A tryptophan sits on a loop of the target, a recombinase, and the helices of a 92-residue minibinder gather around its broad ring. All structures and outcomes here come from computation, not from experiment.

Target sequence: MKGAPVTKAQQAYWSLLCDHVGCIACRADDRLNNWCSVHHIEGRTKPDAHWLVLPLCAPHHQGTGGNVIAVHINKFRFEQRYGAQLELLRQCAEILAAKGFVLPDPVPGILASLPDTRGVTRCEL

Starting binder: GDEGEAMLRAHMRRMRRRARRYLREARRERLPRAEVTFQTQQFLHWALGMLQDPEAEADLSRGQKRRAYRVFYRIYRAMLRVARRAPLVAVQ

The predicted pose of the binder on its target:
């Protein structure tokens, strides 16, 4: 199903993610991989859909070409291994900010409005 | 259509730019063959994923696709050549 057209600002944001973050799941596996595309966390048709994206390589995205847990194959196991998708989005934004990039206007507000998915128990560290 | 052609041209420019940057880095850093091979395989899956996207396919002519596959193949062969020449282990 086709969502709203992607704006120039959204395309630029997607390029930042792919070029400067790379596959966020590969990063969790201690590997840099900029050969990625965006994965829509909640599909393409909802408000803010094109901002709620993760840079993922084809193996982590669709499961093609690799022996890794892909989000489209098993979302539960993907999140078990790599964390909640919204937390991964926050990590991507942190990486971009750490590299000196200014996030596009909607992204900081969207991140601030997300529920806190970092609910690990503090005492267990 | 015009939107499909623009998206395809953007993808081809992205392929060339990222491949050129990566190949310069691989040579400069003397990246080991295993790393270059991994990156080449990731490029393969990434580039074909875009070319085989159902939304893009619906909007692209056969000639547009053939042109994009030609660009992809040229880059892929260049990456394979760099991989063959890469050292087996990291250079210090």
């Amino acid at each position: 199903m086709k969502g709203a057209p992607v704006t120039k600002a959204q395309q630029a944001y997607w390029s930042l993610l792919c070029d400067h973050v790379g596959c966020i799941a590969c990063r969790a596996d201690d590997r840099l991989n900029n050969w990625c595309s965006v994965h829509h966390i909640e599909g393409r048709t909802k408000p803010d859909a094109h901002w709620l994206v993760l840079p993922l390589c084809a193996p982590h995205h669709q499961g093609t070409g690799g022996n890794v847990i892909a989000v489209h194959i098993n979302k539960f196991r993907f999140e078990q291994r790599y964390g909640a998708q919204l937390e991964l989005l926050r990590q991507c934004a942190e990486i971009l900010a750490a590299k000196g990039f200014v996030l596009p206007d909607p992204v900081p507000g969207i991140l601030a409005s997300l529920p806190d998915t970092r609910g690990v128990t503090r005492c267990e560290l | 259509g015009d939107e499909g052609e623009a998206m395809l041209r953007a993808h081809m420019r992205r392929m060339r730019r990222r491949a050129r940057r990566y190949l310069r880095e691989a040579r400069r850093e003397r990246l080991p063959r295993a790393e270059v091979t991994f990156q080449t395989q990731q490029f393969l899956h990434w580039a074909l994923g875009m070319l085989q996207d159902p939304e893009a396919e619906a909007d692209l002519s056969r000639g547009q696709k053939r042109r994009a596959y030609r660009v992809f193949y040229r880059i892929y062969r260049a990456m394979l050549r760099v991989a063959r020449r890469a050292p087996l282990v990291a250079v210090q």

Each variant is made from the running best and compared with it.

Problem: Does the F72A variant hold on to the target more tightly?

Solution: Seemingly yes; predicted binding is far better. Neither side chain at this position in binder helix 3 makes steady contact with the target, so removing the ring probably acts indirectly. The binder shifts, giving up the salt bridge from its R18 to target D19, while its G49 backbone and Q52 gain hydrogen bonds to target Q62 and T64, respectively. F72A is carried forward.

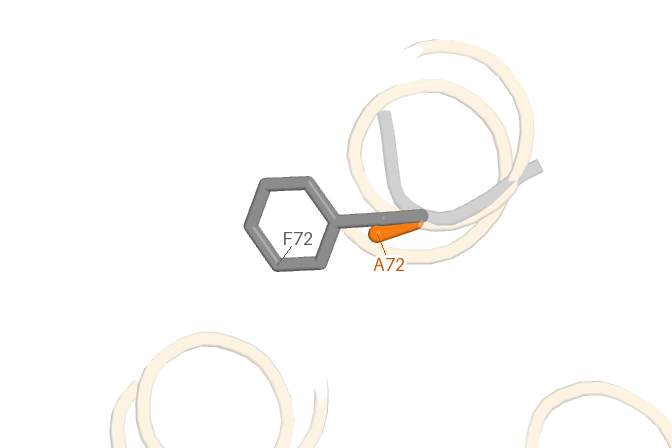
F72A, with the old binder laid onto the new pose, shows the old side chain in gray and the new in orange; target residues, blue in close-ups, are too distant to draw. Here and below, any dashes link polar atoms that lie close in one sampled model; the discussion ignores those that don't recur across predictions.

Problem: Is binding better after F38M/Q39F/E55L, or not?

Solution: It is predicted to be far worse. Binder F38 had rested against target R31, Q39 had hydrogen-bonded to target W35, and E55 to target H39, H40, H61 and H72. Leucine cannot make those side-chain bonds, a plausible cost, but the variant cannot be placed reliably and no substitution is isolated.

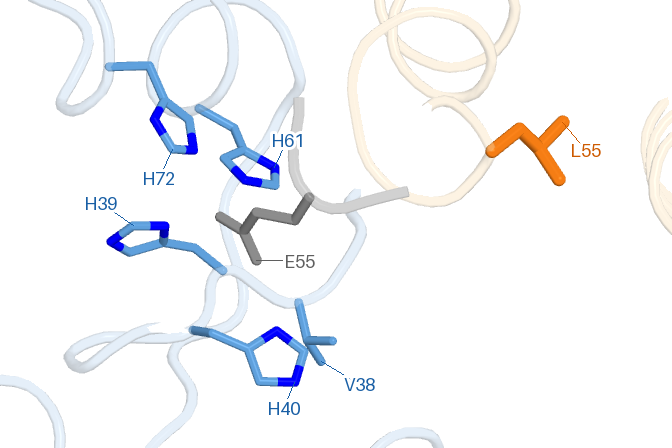
E55L is laid onto the earlier pose beside target H39, H40, H61 and H72.

Problem: Does G49F damage the interface?

Solution: No, predicted binding stays about the same. In helix 2, glycine's backbone hydrogen bond to target Q62 gives way to a ring lying against target S37, A58, H61 and Q62. Losses elsewhere, including binder Q52's bond to target T64, may cancel the added packing. The running best keeps glycine.

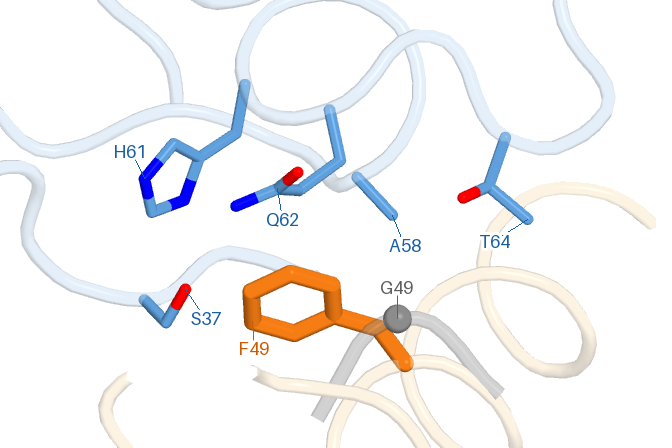
G49F is shown with target S37, A58, H61, Q62 and T64.

Problem: Is F43V/W46V/P54M bad news for binding?

Solution: Yes, modelled binding suffers greatly. Both valines still touch target W35, but position 46 loses target C36, position 54 loses target H72, and the binder shifts. Smaller side chains and a loosened binder loop could both contribute.

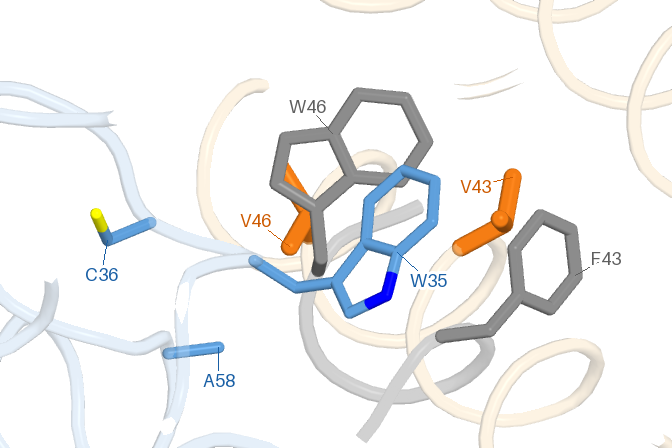
W46V and F43V are shown with target W35, C36 and A58.

Problem: Does P54T improve or worsen binding?

Solution: It worsens predicted binding sharply. Proline leans on target H72, whereas threonine finds no steady partner, and neighboring binder E55 loses its hold on target H39. Proline restricts the backbone, so it may shape the loop that presents E55.

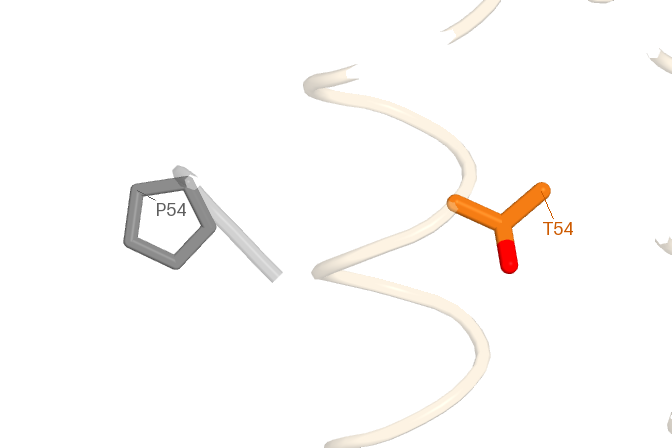
P54T is shown with the old binder laid onto the new pose and no target residue near enough to draw.

Problem: Does the R18M variant grip the target more tightly?

Solution: Seemingly not; its computed grip loosens. Arginine in helix 1 lies against target W35 and hydrogen-bonds to the backbone of target N34. Methionine keeps only the packing, suggesting that a nonpolar side chain suits this partly polar spot less well.

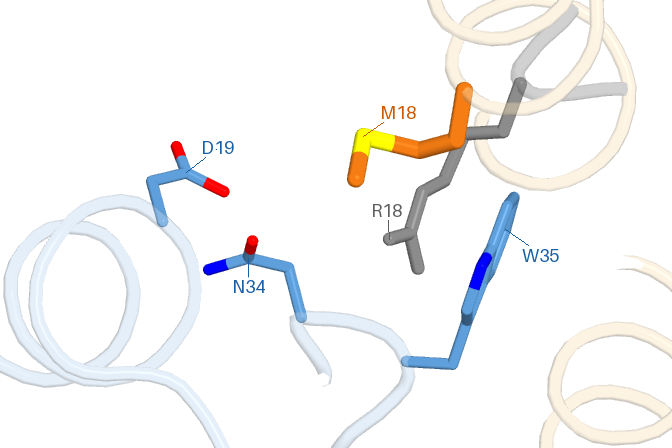
R18M is shown with target D19, N34 and W35.

Problem: Is binding better after P54H, or not?

Solution: No, it is predicted to be worse. Like threonine, histidine loses target H72, and the bonds from binder E55 to target H39 and binder G49 to target Q62 disappear. Similar damage from such different side chains points to the missing proline.

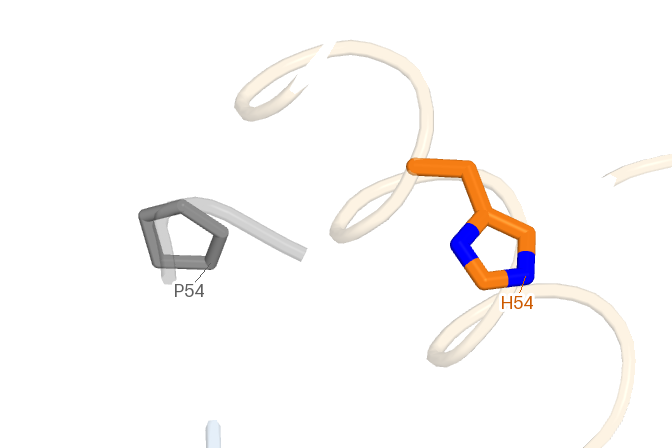
P54H is shown with the old binder laid onto the new pose and no target residue within drawing range.

Problem: Does F43I/P54A/E55L harm the interface?

Solution: Yes, binding is expected to suffer severely. The original residues met target W35, H72 and the wider histidine cluster, respectively. No dependable bound arrangement emerges for their replacements, so the damage cannot be apportioned.

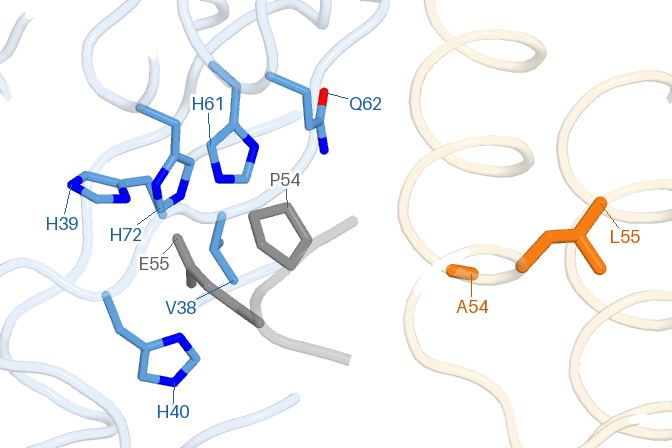
E55L and P54A are laid onto the earlier pose near target H39, H40, H61, Q62 and H72.

Problem: Is Y22H/W46I/E55I bad news for binding?

Solution: Yes, predicted binding falls steeply. Binder Y22 only grazed target W35, but W46 covered target W35 and C36, and E55 engaged the target histidines. The latter losses look more serious, although the variant's placement is too uncertain to tell.

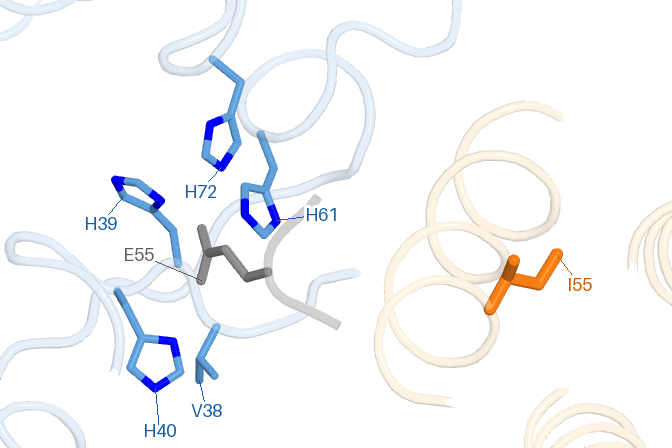
E55I is laid onto the earlier pose beside target H39, H40, H61 and H72.

Problem: Does R18I strengthen or weaken binding?

Solution: It weakens modelled binding greatly. Isoleucine still touches target W35 but offers nothing polar to the backbone of target N34. This again suggests a poor site for a hydrophobic residue, though the contacts do not explain why it fares worse than methionine.

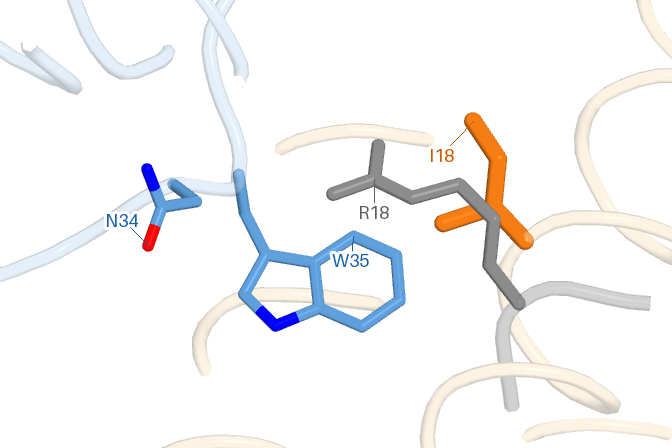
R18I is shown with target N34 and W35.

Problem: Does the R18L/H45R/E57M variant hold on more firmly?

Solution: Seemingly not; its predicted hold is far weaker. Leucine loses the bond to target N34. Binder R45 bonds to the backbone of target G65 but leaves target P59 and T64, while uncharged M57 forfeits the salt bridge to target R44. The binder shifts, and any of these changes may contribute.

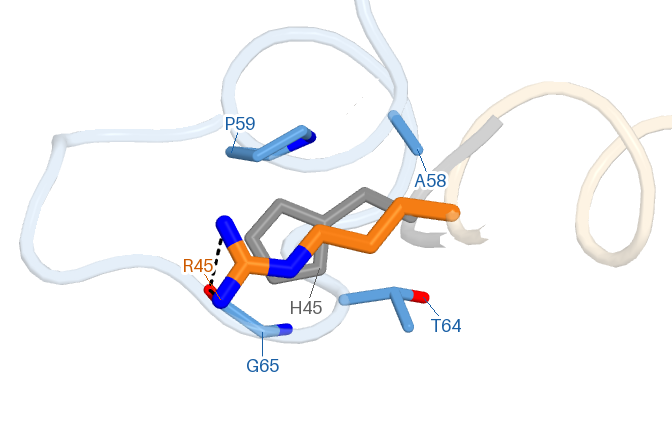
H45R is shown with target A58, P59, T64 and G65.

Problem: Is binding better after W46V/G49L/E57D, or not?

Solution: No, it is computed to be far worse. In a shifted pose, binder V46 touches target W35, C36 and S37, and L49 meets target A58, H61 and Q62. The shorter acid at binder 57 loses target K2 and R44. The new packing apparently cannot make up for what is disturbed.

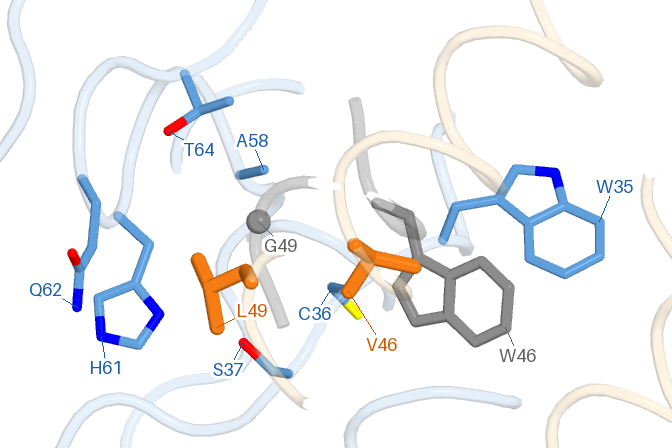
W46V and G49L are shown with target W35, C36, S37, A58, H61 and Q62.

Problem: Does F38W damage the interface?

Solution: No, it is predicted to benefit binding. Phenylalanine in helix 2 reached only target R31, while tryptophan spans target R31 and N33. Its larger ring probably covers this loop more fully, and binder Q39 regains a hydrogen bond to the backbone of target L32. F38W joins F72A in the running best.

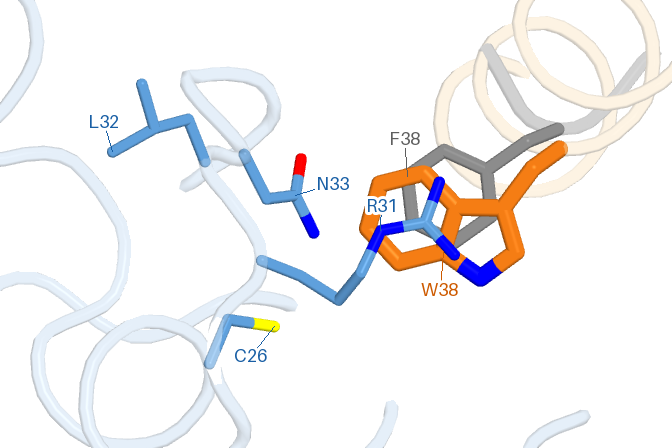
F38W is shown with target C26, R31, L32 and N33.

Problem: Is Q42R bad news for binding?

Solution: No, the prediction is neutral. Glutamine and arginine both lie along target N33 and W35, and the added charge finds no salt bridge. Either long polar side chain seems to serve, and the running best keeps Q42.

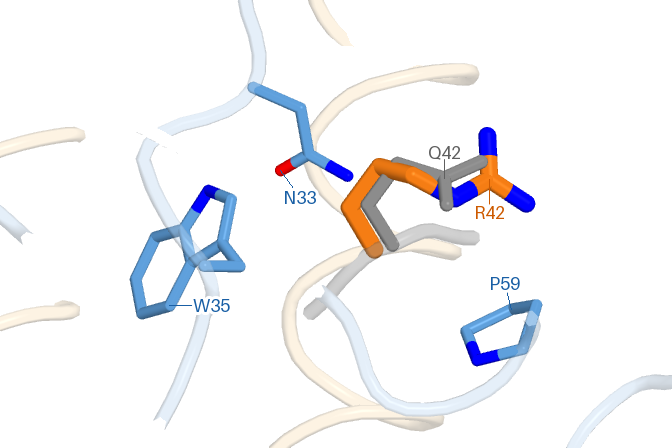
Q42R is shown with target N33, W35 and P59.

Problem: Does Q42M/F43E/Q52H improve or worsen binding?

Solution: It worsens predicted binding drastically. Binder Q42 and F43 had flanked target W35, and Q52 had bonded to target T64. Putting a charge against the tryptophan ring could be costly, but with simultaneous substitutions and no trustworthy pose, that remains a guess.

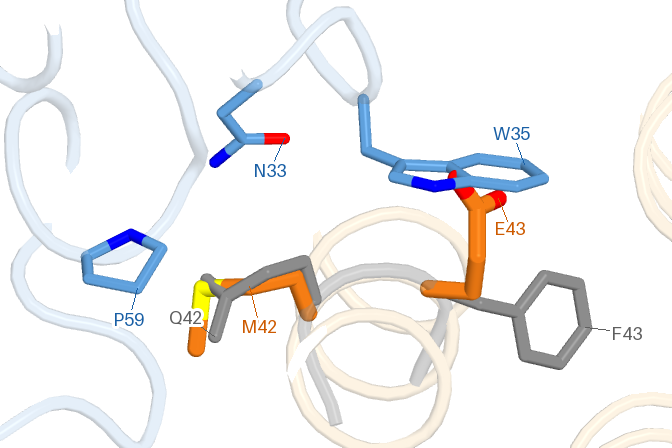
Q42M and F43E are laid onto the earlier pose near target N33, W35 and P59.

Problem: Does the W46V variant hold the target more tightly?

Solution: Seemingly not; its modelled grip loosens. Valine still touches target W35 and C36, but the binder shifts, and its E35 and W38 both lose target R31. The bulk of binder W46 probably helps seat helix 2.

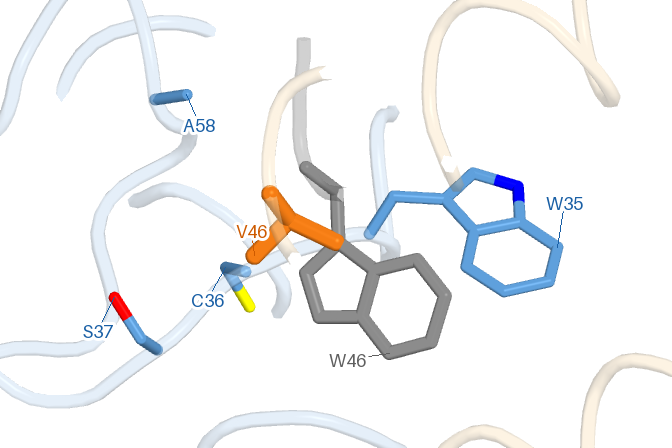
W46V is shown with target W35, C36, S37 and A58.

Problem: Is binding better after W38F/E57D/V82I, or not?

Solution: No, it is expected to be worse. Binder F38 loses target N33, D57 forms a salt bridge with target R44 where glutamate had only brushed it, and position 82 stays out of contact. Undoing the favorable F38W is the likeliest cause, though it is not isolated here.

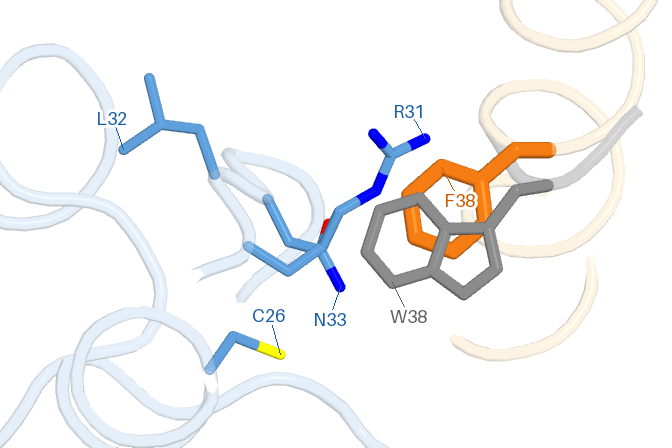
W38F is shown with target C26, R31, L32 and N33.

Problem: Does R18N/Q52E/Y69R harm the interface?

Solution: No, predicted binding improves. Binder N18 stays against target W35 without bonding to target N34, so that bond is dispensable here. Binder E52 loses target T64, and position 69 has no steady contact before or after. Meanwhile, binder P54 regains target H72, and E55 renews contacts with target H39 and H40. A better-seated loop may explain the gain, but no single substitution can be credited. All are carried forward.

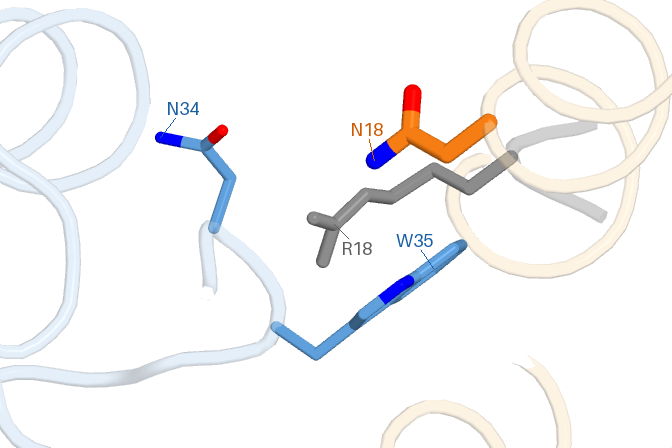
R18N is shown with target N34 and W35.

The best design overall is R18N/F38W/Q52E/Y69R/F72A, with a confidently modelled interface and far better predicted binding than the start.

Final binder: GDEGEAMLRAHMRRMRRNARRYLREARRERLPRAEVTWQTQQFLHWALGMLEDPEAEADLSRGQKRRARRVAYRIYRAMLRVARRAPLVAVQ

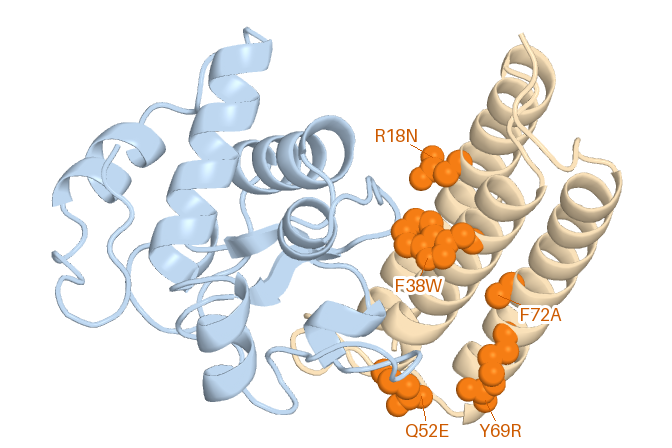
The final complex shows the target in pale blue, the binder in pale orange and the side chains changed from the start as orange spheres.

The predictions favor a binder that surrounds target W35, with aromatic residues at 43 and 46, a hydrogen-bonding glutamine at 39 and a long polar side chain at 42, supported by Y22 and a polar residue at 18. Beside target R31, they favor tryptophan at binder 38, with binder E35 supplying a salt bridge. In the binder loop, they favor proline at 54 and glutamate at 55 facing the target histidines, with E57 near target R44. Away from the interface, alanine is preferred to phenylalanine at binder 72.

The predictions argue against hydrophobic replacements at binder 18, shrinking W46 and replacing P54. Every variant lacking binder F43 or E55 also fares far worse, although those residues change only alongside others.